Researcher: How does a small protein grip a site where a strand edge lies beside a helix, and greasy side chains mingle with charged ones? The target is a DUF3052 domain-containing protein from Actinomycetota: MPDEPDAPSENAAGEKPADNPLHKKLGMRPGASGLVIAPPADDDNPLLPLPESFSVLAGFEDLGSAEGPFDYIHVFARDRGELAELFSQLRDKLAPSGSLWISWIKMSADRRSGGIGGDINENIIRRIALTNAMVDVKIAALDRTWSALKVVRRKH

The starting minibinder is: QEEEEEEEYYYVLIMYDENGEQLTATEGFKSYNDAYERGEENRQLYIEHFGPDVITYKIERRRRQ

Folding the sequences together gives this model.
Amino acid sequence: MPDEPDAPSENAAGEKPADNPLHKKLGMRPGASGLVIAPPADDDNPLLPLPESFSVLAGFEDLGSAEGPFDYIHVFARDRGELAELFSQLRDKLAPSGSLWISWIKMSADRRSGGIGGDINENIIRRIALTNAMVDVKIAALDRTWSALKVVRRKH
Amino acid sequence: QEEEEEEEYYYVLIMYDENGEQLTATEGFKSYNDAYERGEENRQLYIEHFGPDVITYKIERRRRQ
Repeated sequence: MPDEPDAPSENAAGEKPADNPLHKKLGMRPGASGLVIAPPADDDNPLLPLPESFSVLAGFEDLGSAEGPFDYIHVFARDRGELAELFSQLRDKLAPSGSLWISWIKMSADRRSGGIGGDINENIIRRIALTNAMVDVKIAALDRTWSALKVVRRKH
Repeated sequence: QEEEEEEEYYYVLIMYDENGEQLTATEGFKSYNDAYERGEENRQLYIEHFGPDVITYKIERRRRQ
């Protein structure tokens, strides 16, 4: 079997933009209304490049002025108290069938970075979601540093 | 950034209440052990939230489509 790449002439099949496998895994669709909150710096942001229809908040202080509803919200969480205080706003800004993703720094990456991701983890996020009538439905690794949990409104 | 390869299989952790009704199903675990460790932590969390001794779970392997 030849070891050729599975990419015969793209000119013969027409040009296709490069797919982002992580975006597919997370459901980040072009044209969807998306909001990304408190991402890491661009060099460390696993979600880049974002779809054009997505906007970014550097932190939570502008969340109240972000108009919804959003089809996709992604929060890079570092502080459990902050996330807990603002979670209901995130839920309320989410479109009925929208996806809310909460990212945290993996324990292994936290040890490498001297504890910068500190006081939040998957269990804390799940606890906060349950308090706000939401449940997790998907887990994904974004890169070596960040994992993400998808939560949706609990039906009952 | 480390590239993540998509596995052929993944594991689903399914949480149930005292009536055997599904509370949630979380997909995307890469191994049975990962799902199991989360299942034990989640069971305690759900017991604290919904009440003791009535939360169960199972783990299913599914082929990625």

Modeller: Backbone hydrogen bonds need alignment, greasy groups need cover, and charges need partners. Every structure and outcome here is computed, not measured.

Researcher: Take the binder's Phe29Ala. The ring rests against target Ile139.

Modeller: Predicted affinity rises, making this the baseline. Ala29 has no lasting contact, but binder Arg38 now reaches Ile139, so the ring may have been crowding it.

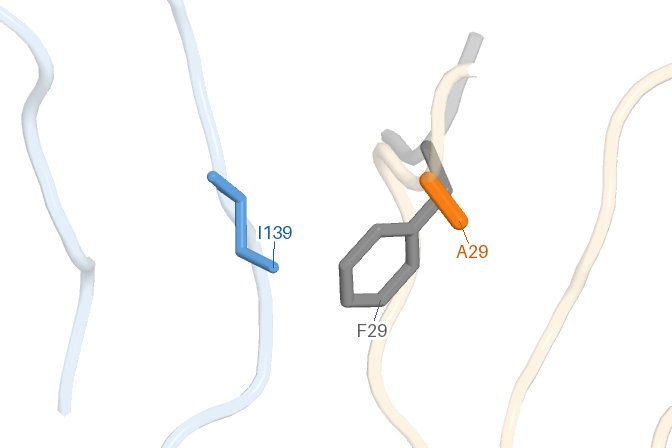
Phe29Ala beside Ile139, with the old side chain gray, the new one orange and target residues blue. Here and below, any dashes link polar atoms that lie close in one sampled model; the discussion ignores those that don't recur across predictions.

Researcher: What about Glu3Asn, Glu27Asp, Gly28Phe and Asn42Ala? Glu27 pairs its backbone with target Val137 and Ile139, Asn42 hydrogen-bonds to Arg126, and the others only graze the target.

Modeller: Predicted affinity falls sharply. The binder shifts, the pairing disappears, and Asp27 lands near the target's like-charged Glu122. Lost strand alignment is a plausible cause.

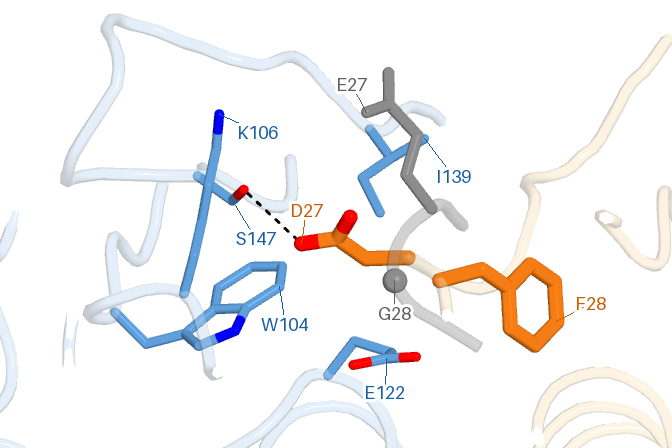
Glu27Asp and Gly28Phe with Trp104, Glu122, Ile139 and Ser147, the old binder overlaid on the new pose.

Researcher: Try Glu2Gln, Thr26Ile, Arg38Tyr and Glu41Gly. Glu2 brushes target Arg144, Thr26 hydrogen-bonds to Asp136, Arg38 salt-bridges Glu122, and Glu41 hydrogen-bonds to Asn123.

Modeller: That variant is far inferior by the score. Tyr38 bonds to Arg126 and Asp136, but Ile26 lacks threonine's hydroxyl and Gly41 loses Asn123. The lost bonds may outweigh the new ones.

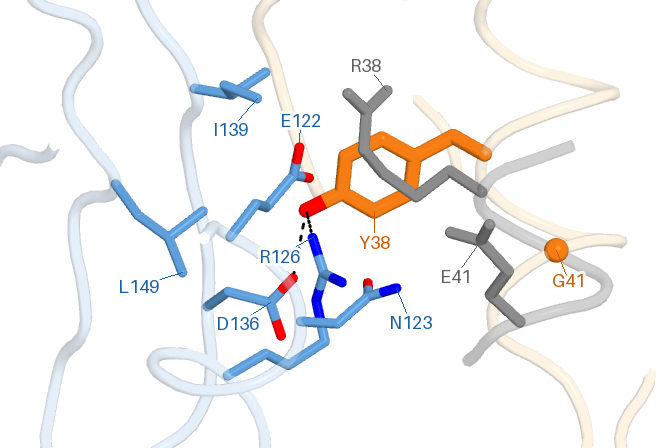
Arg38Tyr and Glu41Gly with Glu122, Asn123, Arg126 and Asp136.

Researcher: And Ala25Arg alone? The alanine skims target Asp136 and Val137.

Modeller: Predicted affinity drops steeply. Arginine skims the same residues, so the contacts don't explain it.

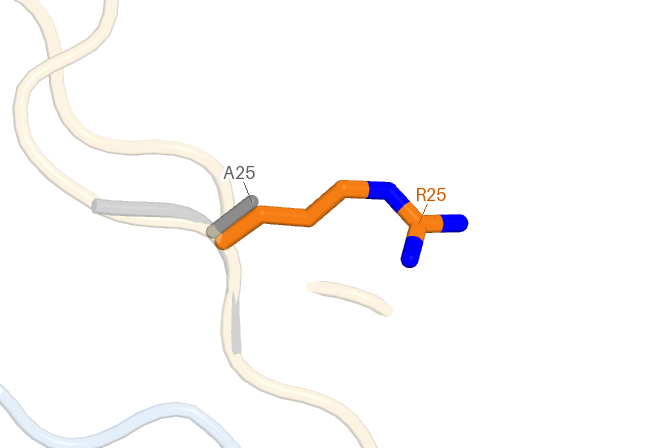
Ala25Arg, with no target residue near enough to draw.

Researcher: Consider Leu23His, Ala25Leu and Phe50Leu. Leu23 grazes target Val135, Ala25 skims the strand, and Phe50 leans on Arg154.

Modeller: By the score it is much inferior, with no reliable placement of the binder. Position 25 may dislike bulk, though the other swaps could contribute.

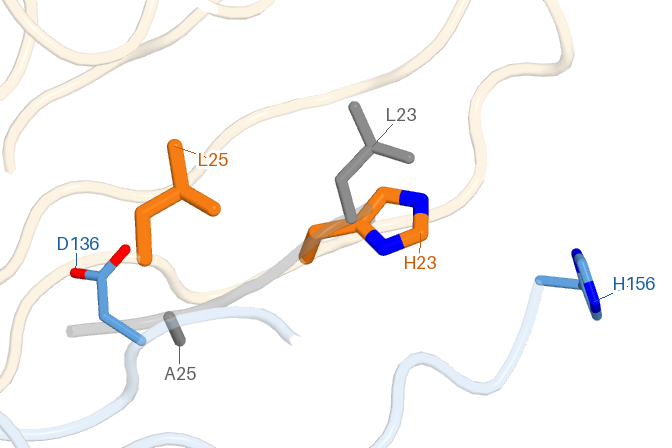
Ala25Leu and Leu23His overlaid on the earlier pose, with Asp136 and His156.

Researcher: What of Thr24Met, Ala25Met, Glu27Gln and His49Phe? Thr24 touches target Val135 and bonds to Asp136's backbone, Ala25 and Glu27 line that strand, and His49 covers Leu130.

Modeller: The fall in predicted affinity is large. Phe49 meets Leu130 and Thr131, but the binder shifts and its positions 24, 26 and 27 lose their hydrogen bonds to the strand. Extra helix contact apparently cannot compensate.

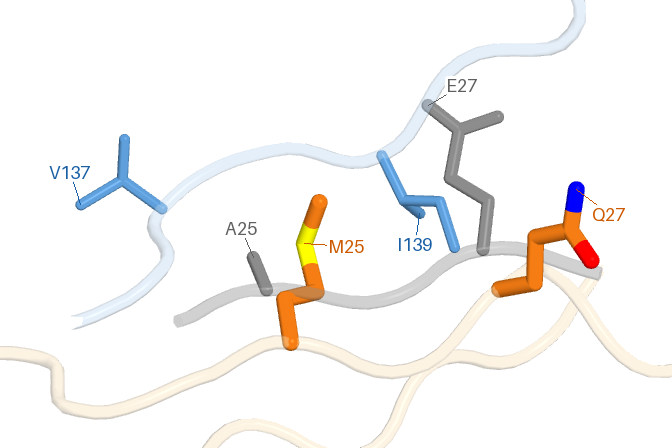
Glu27Gln and Ala25Met with Val137 and Ile139, the old binder overlaid on the new pose.

Researcher: Take Leu23Trp, Ala25Leu and Glu41Ser. The first two lie lightly against the target strand, and Glu41 bonds to Asn123.

Modeller: Predicted affinity plunges, and the binding position is uncertain. Enlarging Ala25 is again a suspect.

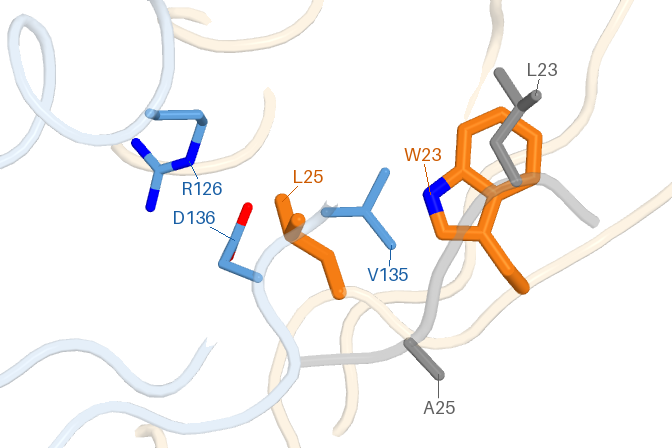
Leu23Trp and Ala25Leu overlaid on the earlier pose, with Arg126, Val135 and Asp136.

Researcher: How about Thr24Ala, Asn33Gln and His49Ile? Thr24 holds target Val135 and Asp136, Asn33 has no regular partner, and His49 covers Leu130.

Modeller: This is far inferior by the score, without a trustworthy pose. Losing threonine's hydroxyl and strand-favoring branch might matter, but no swap is isolated.

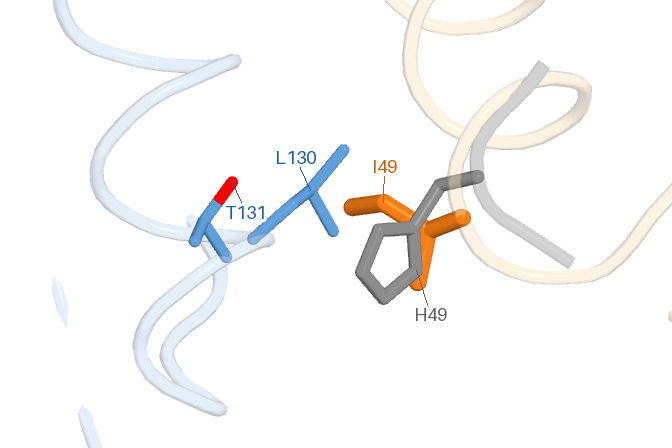
His49Ile overlaid on the earlier pose, with Leu130 and Thr131.

Researcher: And Arg38Tyr, Glu41Arg, Asn42Asp and Phe50Leu? The originals meet target Glu122, Asn123, Arg126 and Arg154, respectively.

Modeller: Predicted affinity falls a long way, and no dependable complex emerges. Arg41 could be repelled by the target helix's arginines, though that is conjecture.

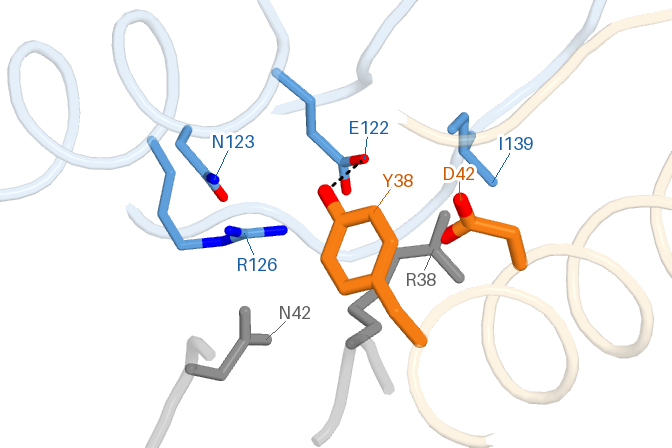
Arg38Tyr and Asn42Asp with Glu122, Asn123, Arg126 and Ile139.

Researcher: What does Thr24Gln do alone, given threonine's hold on target Val135 and Asp136?

Modeller: Predicted affinity falls. Gln24 keeps those contacts and adds a bond to Asp136, while binder Glu41 loses Asn123. Perhaps the short, branched threonine seats the strand better.

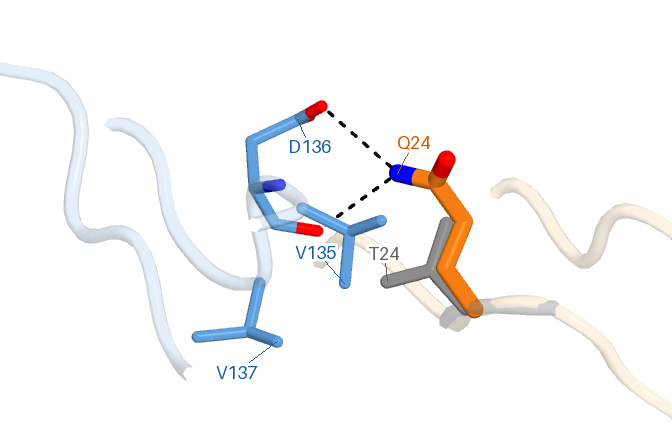
Thr24Gln with Val135, Asp136 and Val137.

Researcher: Try Arg38Lys, Glu41Asp, Asn42Ser and His49Ile, where the originals meet Glu122, Asn123, Arg126 and Leu130 along the target helix.

Modeller: The score makes it greatly inferior. The binder sits elsewhere, against the target's Leu22 and Lys25. Changing so much of the helix face together probably undoes its fit.

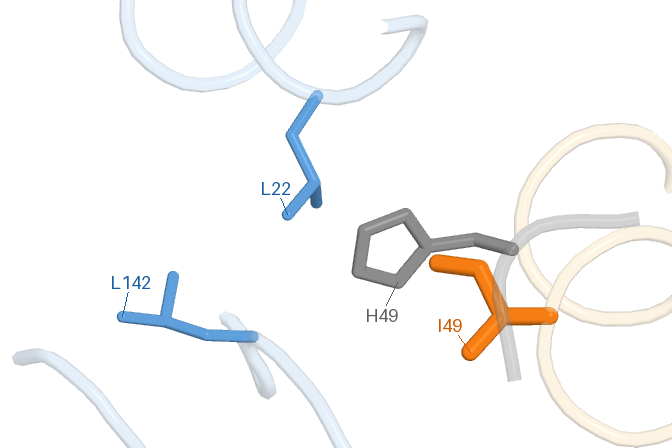
His49Ile with target Leu22 and Leu142, the old binder overlaid on the new pose.

Researcher: Consider Thr24Gln, Thr26Val, Arg38Ser and His49Ile. Both threonines bond to target Asp136, Arg38 pairs with Glu122, and His49 covers Leu130.

Modeller: Predicted affinity falls heavily, leaving no credible pose. Gln24 is already costly alone, and Val26 keeps threonine's shape without its hydroxyl, which may add to the loss.

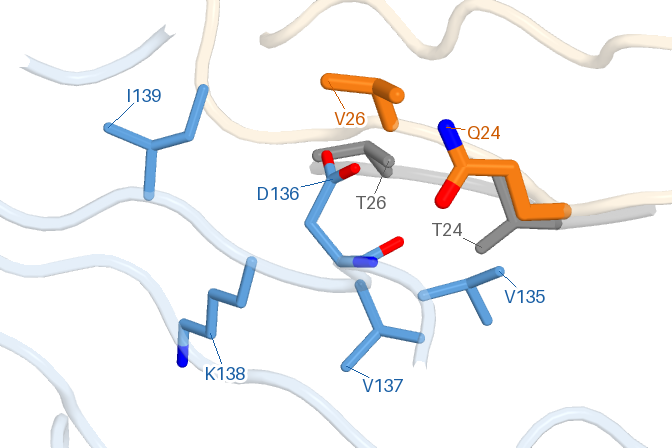
Thr26Val and Thr24Gln overlaid on the earlier pose, with the strand from Val135 to Ile139.

Researcher: What about Glu2Asp, Glu27Pro and Arg38Glu? Glu2 brushes target Arg144, Glu27 pairs with the strand, and Arg38 bridges to Glu122.

Modeller: It is far inferior by the score, and its placement is unresolved. Proline lacks the backbone NH used in pairing, and Glu38 would face a like charge. Either could be responsible.

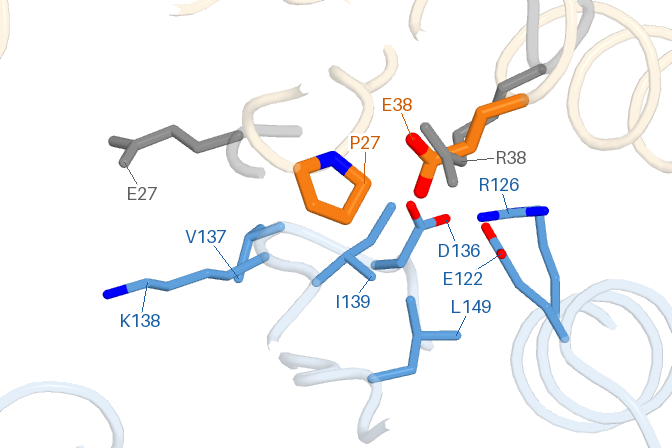
Glu27Pro and Arg38Glu overlaid on the earlier pose, with Glu122, Arg126, Val137 and Ile139.

Researcher: And Gln22Glu, Glu41Phe and His49Ile? Gln22 has no regular partner, Glu41 bonds to target Asn123, and His49 covers Leu130.

Modeller: This variant is superior by the score and becomes the baseline. Phe41 lies against Asn123, Ile49 meets Leu130, and Glu22 stays free. More nonpolar cover on the helix may help, though the credit is shared. Ile49's earlier losses may reflect its companion swaps.

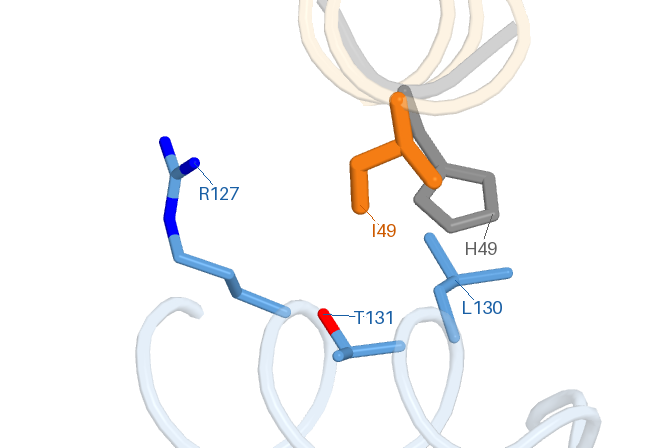
His49Ile with Arg127, Leu130 and Thr131.

Researcher: Take Glu7Gly, Glu21Val and Asn42Ser. Neither glutamate has a steady target partner, while Asn42 bonds to and leans on Arg126.

Modeller: Predicted affinity falls steeply. Ser42 keeps the bond, but the binder shifts, and its Thr26 and Glu27 lose touch with Lys138. The smaller serine may give less support, or glycine may loosen the binder's first helix.

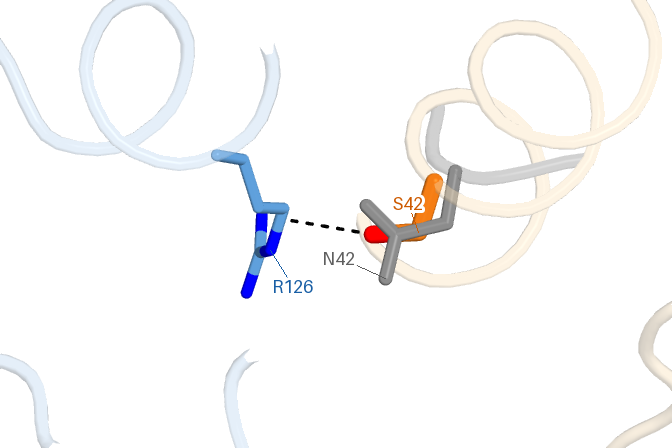
Asn42Ser with Arg126.

Researcher: What about Leu45Val alone? Leucine nestles among target Arg126, Arg127 and Leu130.

Modeller: The variant is far inferior by the score. Val45 reaches only Arg127, suggesting that leucine's length is needed to span Leu130 and the arginines' greasy stems.

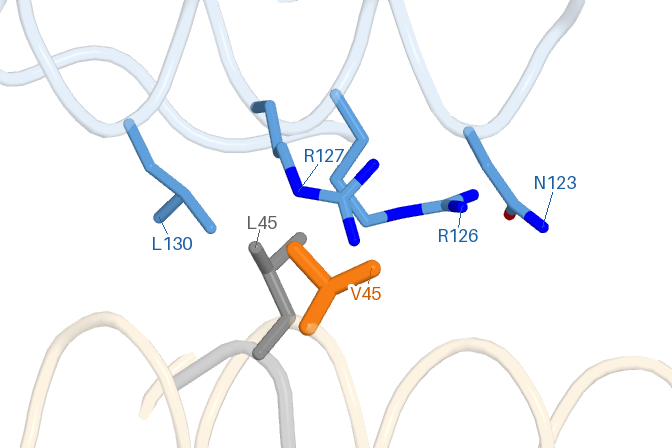
Leu45Val with Asn123, Arg126, Arg127 and Leu130.

Researcher: Try Glu21Val, Ala29Ile, Arg38Ser and Phe50Met. The first two lack steady partners. Arg38 bridges to target Glu122 and touches Ile139 and the like-charged Arg126, while Phe50 meets Leu130 and Arg154.

Modeller: Predicted affinity rises, and these swaps are kept. Ile29 covers Ile139, Ser38 hydrogen-bonds to Glu122 and Arg126, Met50 retains Arg154, and Val21 stays free. Binder Asn42 lets go of Arg126. Relieving repulsion while keeping Ile139 covered may explain the gain, but no swap is isolated.

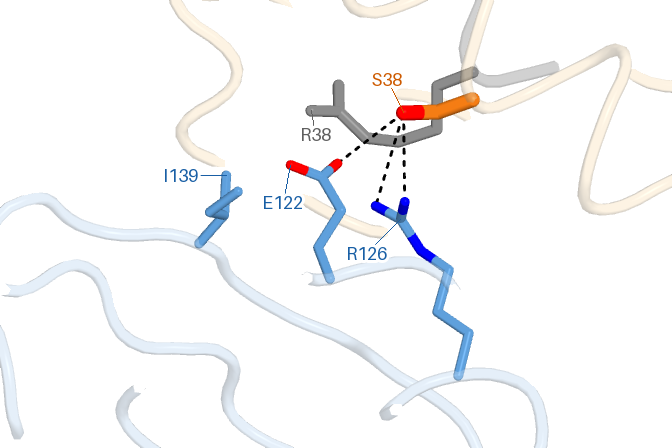
Arg38Ser with Glu122, Arg126 and Ile139.

Researcher: Which design is best overall?

Modeller: That last variant, far superior to the start by the score, with a confidently predicted interface. It carries Glu21Val, Gln22Glu, Phe29Ile, Arg38Ser, Glu41Phe, His49Ile and Phe50Met: QEEEEEEEYYYVLIMYDENGVELTATEGIKSYNDAYESGEFNRQLYIEIMGPDVITYKIERRRRQ

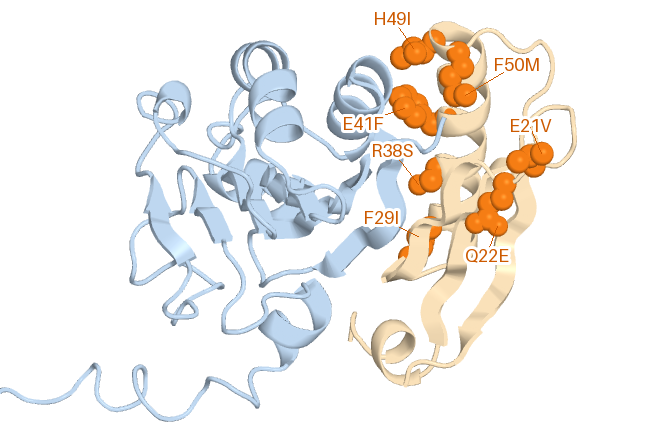
The final complex, with the target pale blue, the binder pale orange and changed side chains as orange spheres.

Researcher: So what does this target want?

Modeller: The predictions favor a binder strand aligned with the target's, with Thr24 and Thr26 bonding to Asp136, a small Ala25 between them, and position 27's backbone paired with Val137 and Ile139. At 29, alanine beats phenylalanine, and isoleucine works alongside the small, polar Ser38.

Against the target helix, they favor Leu45 reaching Leu130, with the binder's Tyr46 and Ile49 adding cover, Phe41 on Asn123 and Glu48 pairing with Arg127. Met50 rests on Arg154. The clearest things to avoid are Arg25, Val45 and, less severely, Gln24. Evidence from combined swaps also warns against other bulk at 25, losing Thr26's hydroxyl, proline at 27 and replacing Asn42.